The binder covered a surface of membrane-associated Zn-dependent protease 1 from Pseudomonas made of beta strands, adjoining loops and a helical stretch. In the starting model, the first strand of this 90-residue minibinder paired with target strands, while its third helix lay across a neighbouring patch.

Target sequence: MKNRWLGAAAVIIVSTCFVGNSSAAPELEVKFHMGLGNGTTQEVGGTLANTGDAPIAQGYLVITPVATQCHPQASVLYQFGLLAPGEEQEFRVPVTERFSSYRLQMGAFDGQGFAVAAKDANQLVLDERISEERENCNSAREVSSK

Starting binder sequence: QLNYSYSFLLDDEDVEELIRELFSAYVEEYNSGKSPEEIFERVKKVLKKYGLEVADKDSLYKLFRFLYRRFPKEVRKVFREKLFKAFQKQ

Folding the sequences together gives this model.
């Protein structure tokens, strides 16, 4: 019944990539972002960068403001053009509707129109909080719906 | 795995209080002789109270630059000297 032998000879295939992986590739990174407001005017701002070694030809942010009951509001598009390797750009996107939070999506394209890898520098920390945010929104919507 | 990032709105009072707390945290850590890594962790805790997340020192630096004009000159010097030097230990 009991296995006295569970030894496994693991054949580890070492994939060596010593051939110069020098294909130039752009990468979009949002370094941080935050919402700022005073009850009359609101905006979402932050810093984005090309952290790769090739140009970004075009890119975008989509900001979806979220009201206190987690109702998504109309999305706002922010577009940017050529972003050289290592270049950073501050952004400030006005948001007409009052909001308590927002969602941010991002994307970019290289000079041939192919999608560029894009990320939020803080995504791992934000992923840790997502279950709590979902629960807060579920509770708020249940209260408001009936 | 999120398909999006997210954050929260801070009003002017939130930003003013955030700046005060960041400064207080620096003074406390400076007087205690804490390491740069300990200071970074303390600053992350302050930011978290306001729903702000930074995973690394570069993100914190960008956030600092974004709020730069809101910081009093004395606070800017202390923050930059302590935090920036600590993050340049390469």

All structures and binding effects here were computed, and none was measured. Each mutant carried one replacement in the binder and was compared with the parent, the best design up to that point.

## Tyr4 to Arg

Binder Tyr4, in the opening loop, rested against target Arg103, and its backbone hydrogen-bonded to target Gln123. With Arg here, the modelled complex appeared much less stable than the parent's. The backbone bond survived, but the Arg103 contact vanished, and binder Leu2 left target Leu126. An aromatic ring probably suited the target's arginine better than another positive charge did.

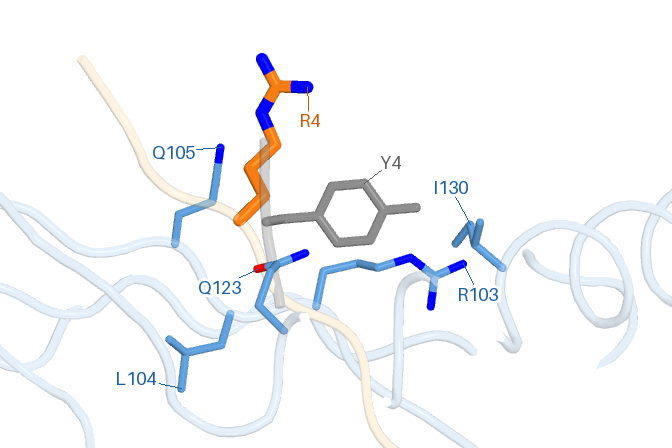
Tyr4 to Arg, with the old side chain gray, the new one orange and target residues, including Arg103 and Gln123, blue. Here and below, any dashes link polar atoms that lie close in one sampled model; the text follows the consensus of the predictions, so the two can differ.

## Arg65 to Tyr

Arg65, in the binder's third helix, formed a salt bridge with target Glu88. Introduced here, Tyr was a large setback for predicted binding. It found no steady partner, and binder Asp58 also lost its bridge to target Lys31. The missing charge pairs likely contributed.

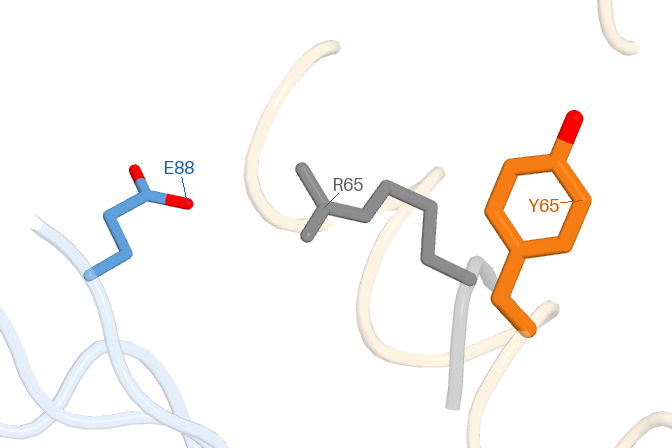
Arg65 to Tyr, beside target Glu88.

## Tyr6 to Gln

Tyr6, in the binder's first strand, lay against target Arg103, Leu126, Arg129 and Glu133 and hydrogen-bonded to the Leu126 backbone. With Gln in its place, binding was expected to decrease sharply. Gln hydrogen-bonded to target Ser101 and still touched Arg103 and Glu133, but not Leu126 or Arg129. The new polar bond apparently could not replace the ring's broad packing.

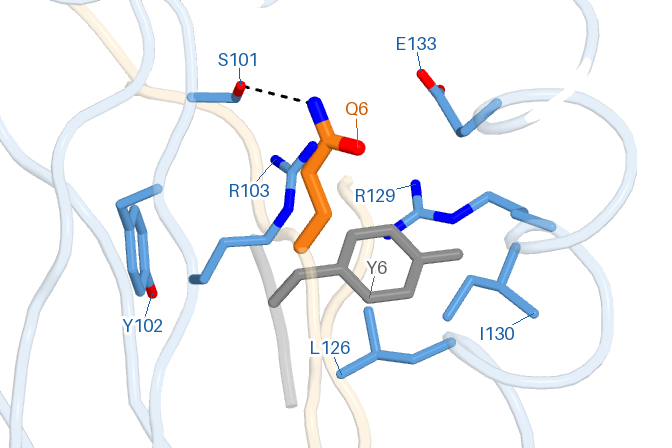
Tyr6 to Gln, among target Ser101, Arg103, Leu126, Arg129 and Glu133.

## Glu53 to Asp

From a binder loop, Glu53 made a salt bridge with target Arg129, touched target Val125 and bonded through its backbone to target Asn122. Introducing Asp was predicted to lower binding. Asp touched Asn122 and Val125 but lost the bridge and the hydrogen bond. Being one carbon shorter, it probably held the same charge out of reach.

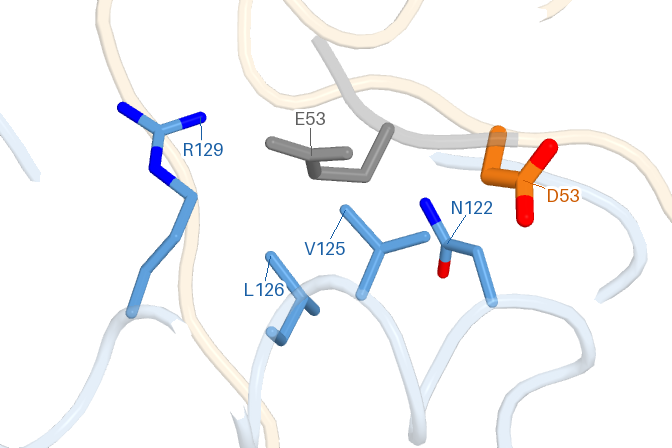
Glu53 to Asp, near target Asn122, Val125 and Arg129.

## Leu9 to Met

Leu9, in the binder's strand, nestled among target Gly35, Leu36, Gln42, Phe99 and Ser100, pairing backbones with Ser100. Relative to the parent, Met seemed to disfavor complex formation in the model. It kept all these contacts, so they did not explain the result. Elsewhere, hydrogen bonds from binder Tyr4 to target Gln123 and binder Ser5 to target His33 disappeared, perhaps reflecting a less well seated strand.

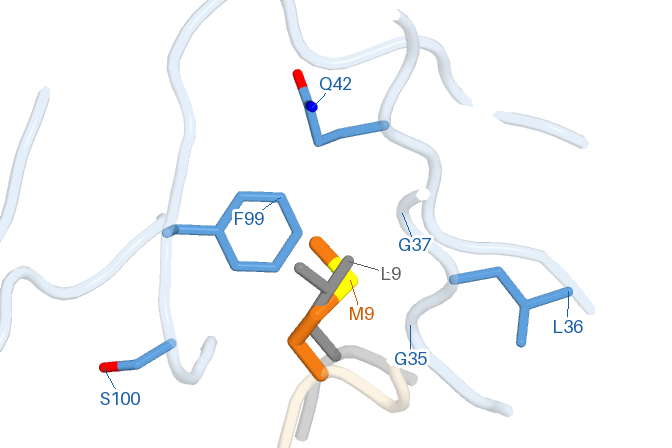
Leu9 to Met, among target Gly35, Leu36, Gln42, Phe99 and Ser100.

## Arg65 to Glu

This replacement reversed the charge of binder Arg65, the partner of target Glu88. Carrying Glu, the computed complex appeared less stable than the parent's. Like Tyr, Glu made no lasting target contact, pointing to the lost salt bridge as a shared cause. Repulsion alone could not be the explanation, since uncharged Tyr had cost more.

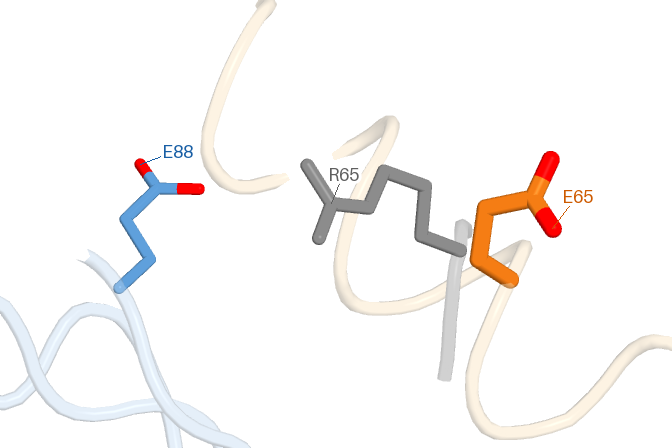
Arg65 to Glu, beside target Glu88.

## Phe64 to Leu

Phe64, in the binder's third helix, had no steady contact with the target. Introduced here, Leu was an improvement for predicted binding, and this mutant became the parent. Leu had no steady target contact either, leaving the gain unexplained by the interface. The smaller, helix-friendly side chain may have fitted the binder's own fold better.

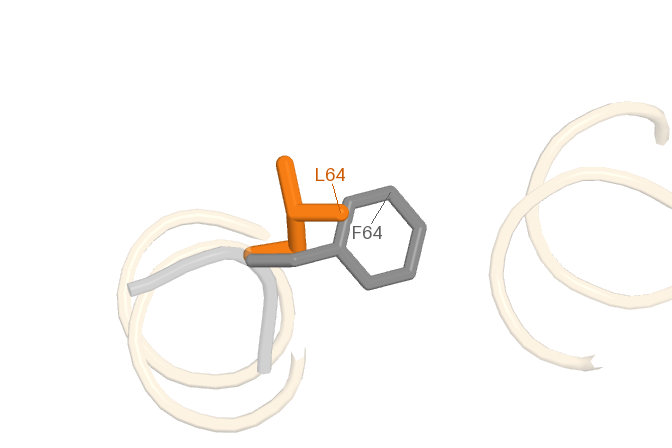
Phe64 to Leu, with no target residue close enough to be drawn.

## Leu10 to Glu

Leu10, in the binder's strand, made backbone hydrogen bonds with target Gly35 and Gly37. With Glu substituted, binding was expected to fall far below that of the new parent. The mutant could not be placed reliably on the target, so its contacts were unknown. Leucine's hydrophobic side chain may have helped hold the strand in position.

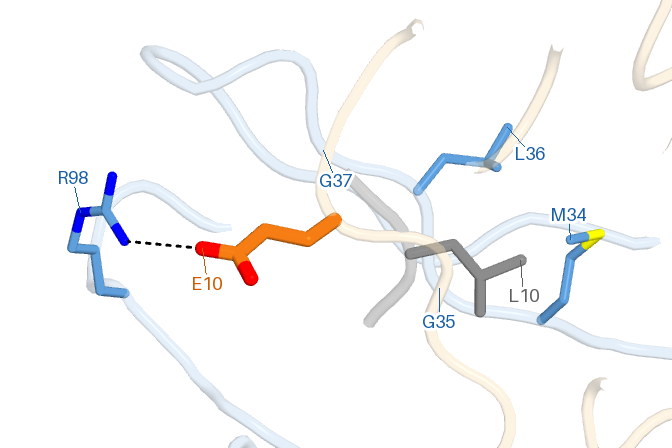
Leu10 to Glu, near target Met34, Gly35, Gly37 and Arg98.

## Arg70 to Phe

Arg70, in the binder's third helix, only grazed target Leu36. Introducing Phe was predicted to lower binding greatly. Yet the ring settled against Leu36, as did binder Leu10, so the contacts did not account for the loss. Added hydrophobic contact was no guarantee of a better design.

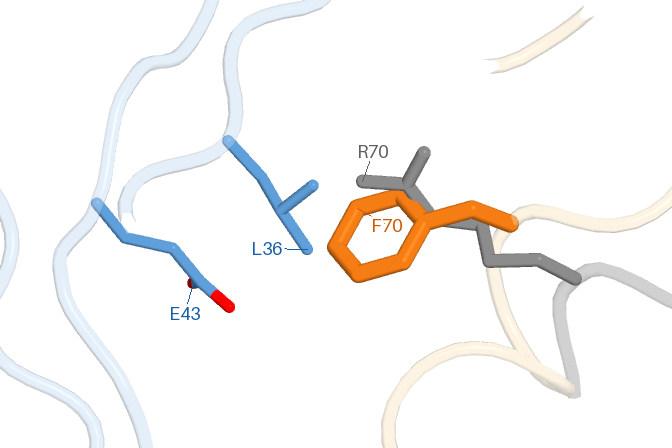
Arg70 to Phe, near target Leu36 and Glu43.

## Ser5 to Asn

Ser5, in the binder's strand, hydrogen-bonded to target His33 and Asp120 and paired backbones with target Leu104. Relative to the parent, Asn seemed to strongly disfavor the modelled complex. It kept the backbone pairing and touched Asp120, but lost the bonds to His33 and Asp120. The site probably suited a short hydroxyl better than a longer amide.

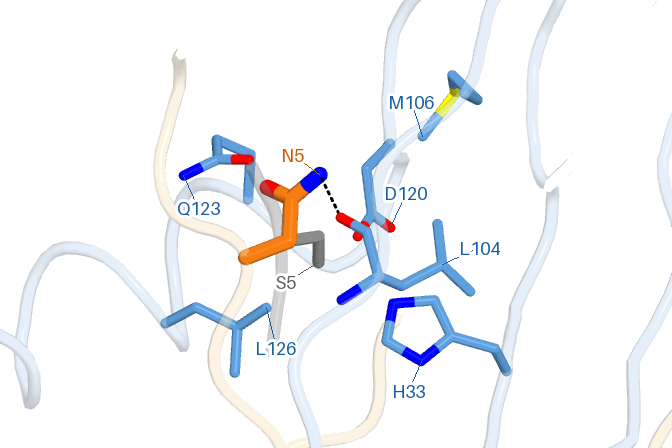
Ser5 to Asn, among target His33, Leu104 and Asp120.

## Tyr6 to Leu

In this parent, binder Tyr6 still lay against target Arg103, Leu126, Arg129 and Glu133. Carrying Leu, the predicted complex appeared far less stable. Only the Arg103 contact remained, and neighbouring binder Ser5 lost its hydrogen bonds. Since polar Gln and hydrophobic Leu both fell short, tyrosine's size and shape likely mattered.

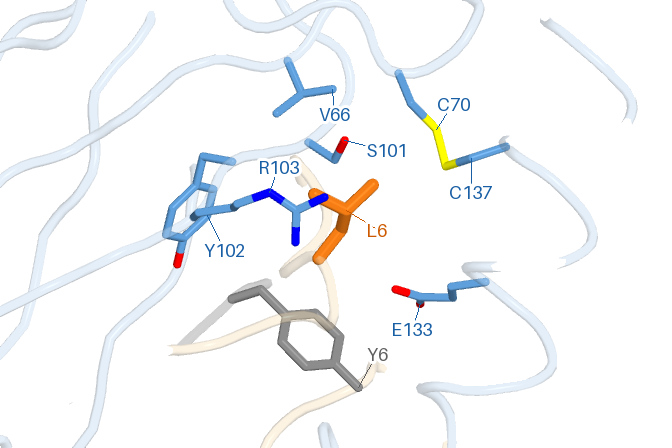
Tyr6 to Leu, near target Ser101, Arg103 and Glu133.

## Leu10 to Ser

This replacement put a small polar residue at binder Leu10, whose backbone paired with target Gly35 and Gly37. It was a large setback for computed binding. As with Glu, no trustworthy arrangement of the complex emerged. Because Ser is uncharged, losing leucine itself seemed the common problem.

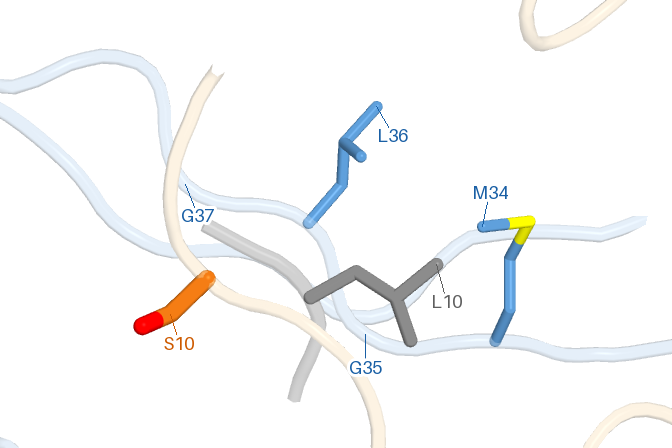
Leu10 to Ser, beside target Met34, Gly35, Leu36 and Gly37.

## Phe8 to Gln

Phe8, in the binder's strand, leaned on target Ser101 and paired backbones with target Gly35. For the Gln mutant, binding was expected to decrease relative to the parent. Gln merely brushed target Gly35, Ser100, Ser101 and Tyr102, and the backbone bond was gone. The ring may have helped seat the strand.

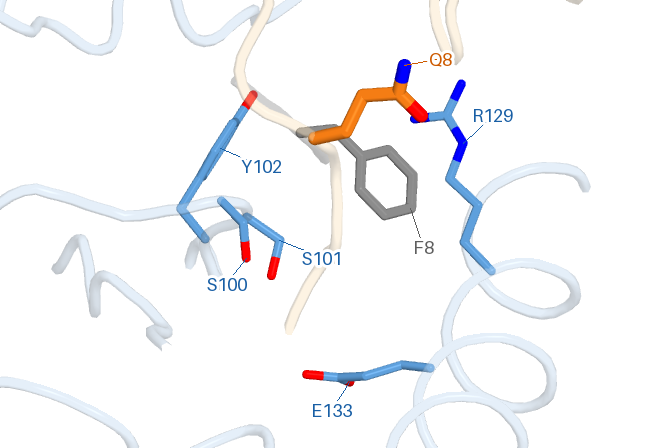
Phe8 to Gln, near target Ser100, Ser101, Tyr102 and Arg129.

## Phe8 to Leu

Here an aliphatic side chain replaced the ring of binder Phe8 that touched target Ser101. Introducing Leu was predicted to lower binding. The backbone bond to target Gly35 remained, but the Ser101 contact did not. Both replacements at this position gave up that packing, suggesting that the ring supplied more than hydrophobicity.

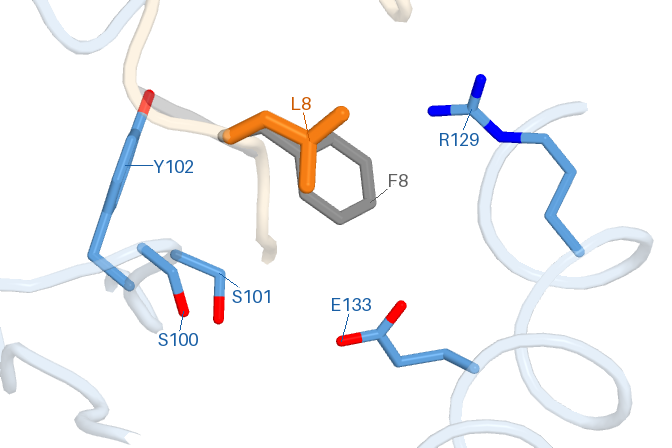
Phe8 to Leu, near target Ser101, Tyr102 and Arg129.

## Lys62 to Ala

Lys62, in the binder's third helix, touched target Phe32, Thr47 and Glu88 and formed a salt bridge with the last. Relative to the parent, Ala seemed to favor complex formation in the model, and it was carried forward alongside Leu64. Ala still touched Phe32 and Thr47. Binder Arg65 regained the bridge to Glu88, which the parent had lacked, while binder Asp58 lost its bridge to target Lys31. Removing lysine may have relieved competition for Glu88, and alanine also suits helices.

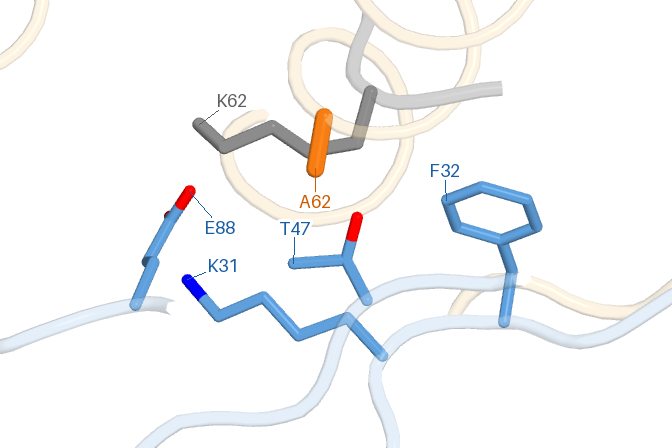
Lys62 to Ala, among target Lys31, Phe32, Thr47 and Glu88.

## Asp11 to Asn

Asp11, in the loop after the binder's strand, made only glancing contact with target Gly37. Carrying Asn, the modelled complex appeared less stable than the new parent's. The local contact was unchanged and offered no explanation. Farther off, binder Tyr4 traded packing against target Gln105 and Leu126 for a hydrogen bond to target Arg103, so the effect may have been indirect.

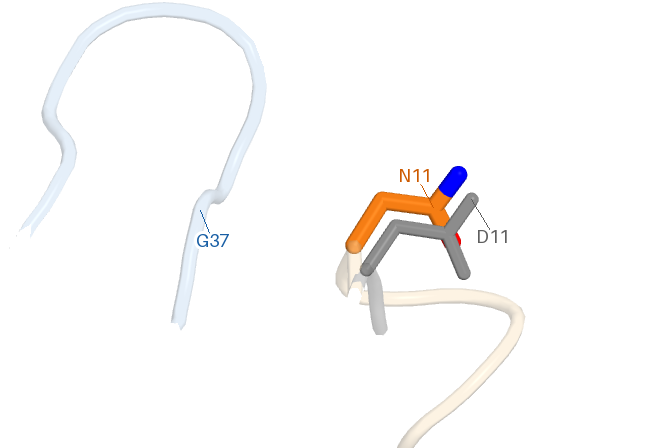
Asp11 to Asn, beside target Gly37.

## Leu10 to Thr

Thr, a residue common in strands, replaced binder Leu10 opposite target Gly35 and Gly37. It was a large setback for predicted binding. The binder shifted, and Thr touched target Met34 and kept the backbone bond to Gly35 but not Gly37. Glu, Ser and Thr are all more polar than leucine, consistent with a need for hydrophobic support here.

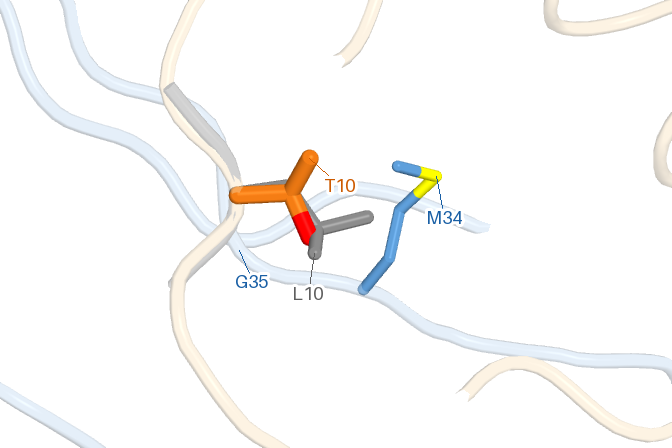
Leu10 to Thr, beside target Met34 and Gly35.

## Asp12 to Pro

Asp12, at the start of the binder's first helix, paired backbones with target Gly37 and touched target Asn38. With Pro in its place, binding was expected to drop steeply. The binder moved, and Pro scarcely reached Gly37. Proline lacks an amide hydrogen and restricts the backbone, either of which could have broken the pairing.

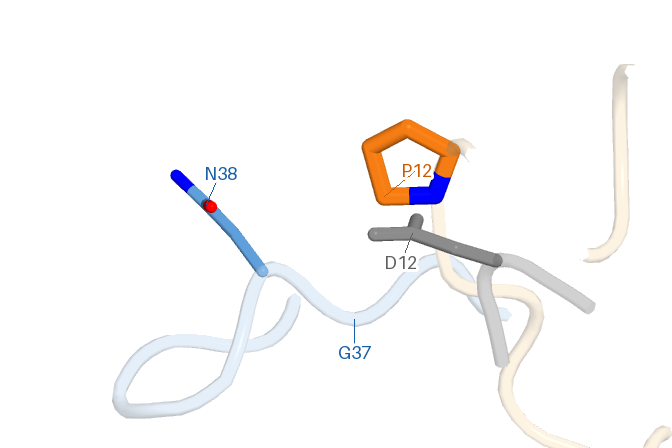
Asp12 to Pro, beside target Gly37 and Asn38.

## Ser7 to Asp

Ser7, midway along the binder's strand, lay against target Tyr102 and paired with its backbone. Introducing Asp was predicted to lower binding greatly. Asp kept these contacts and added a salt bridge with target Arg129, but binder Ser5 and Tyr6 lost contact with target Asn122. Aspartate's poor fit to strands, or the cost of stripping water from its charge, may have outweighed the bridge.

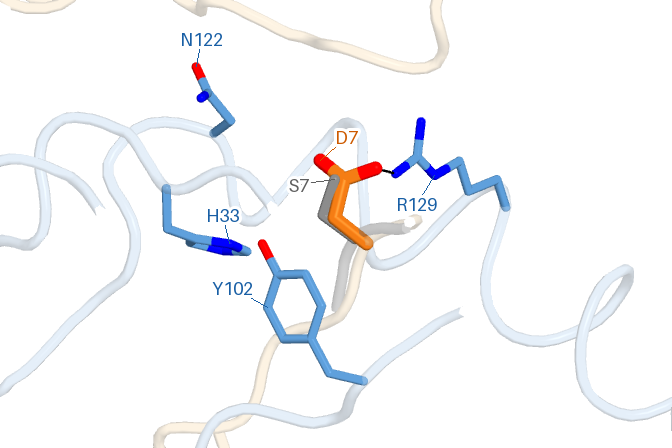
Ser7 to Asp, among target His33, Tyr102, Asn122 and Arg129.

## What the target wanted

The best design carried Phe64 to Leu and Lys62 to Ala. It was predicted to bind far better than the starting binder, and its interface was modelled with confidence.

Final binder sequence: QLNYSYSFLLDDEDVEELIRELFSAYVEEYNSGKSPEEIFERVKKVLKKYGLEVADKDSLYALLRFLYRRFPKEVRKVFREKLFKAFQKQ

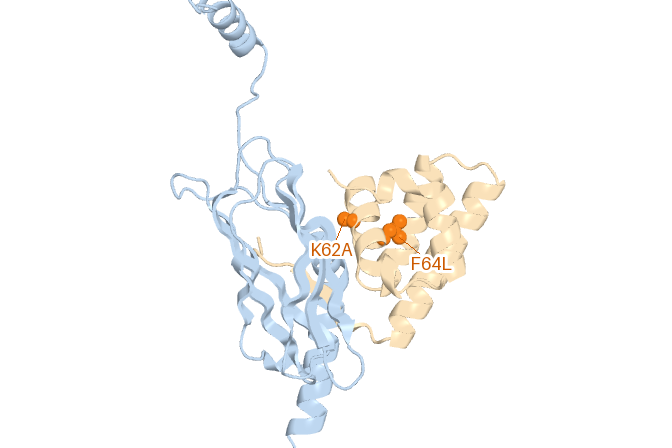
The final complex, with the target pale blue, the binder pale orange and the changed side chains, Ala62 and Leu64, as orange spheres.

The predictions favored preserving binder residues 4 to 12, which carried the backbone pairing with the target. Within that stretch they favored aromatic rings at 4, 6 and 8, small serines at 5 and 7, leucines at 9 and 10, and aspartates at 11 and 12. In the loop at binder position 53, Glu was preferred to the shorter Asp.

On the binder's third helix, the predictions favored a small Ala62 against target Phe32 and Thr47, Leu64 away from the interface, a positive Arg65 for target Glu88, and Arg over Phe at 70. Binder Leu52, Leu63, Phe66 and Leu67 covered the hydrophobic patch around target Phe32 and Met34, although no mutant tested them.

The predictions argued against removing the rings at binder positions 4, 6 and 8, placing polar residues at 10 or proline at 12, and giving up Arg65. They also cautioned against judging a replacement by a newly gained salt bridge or hydrophobic contact alone.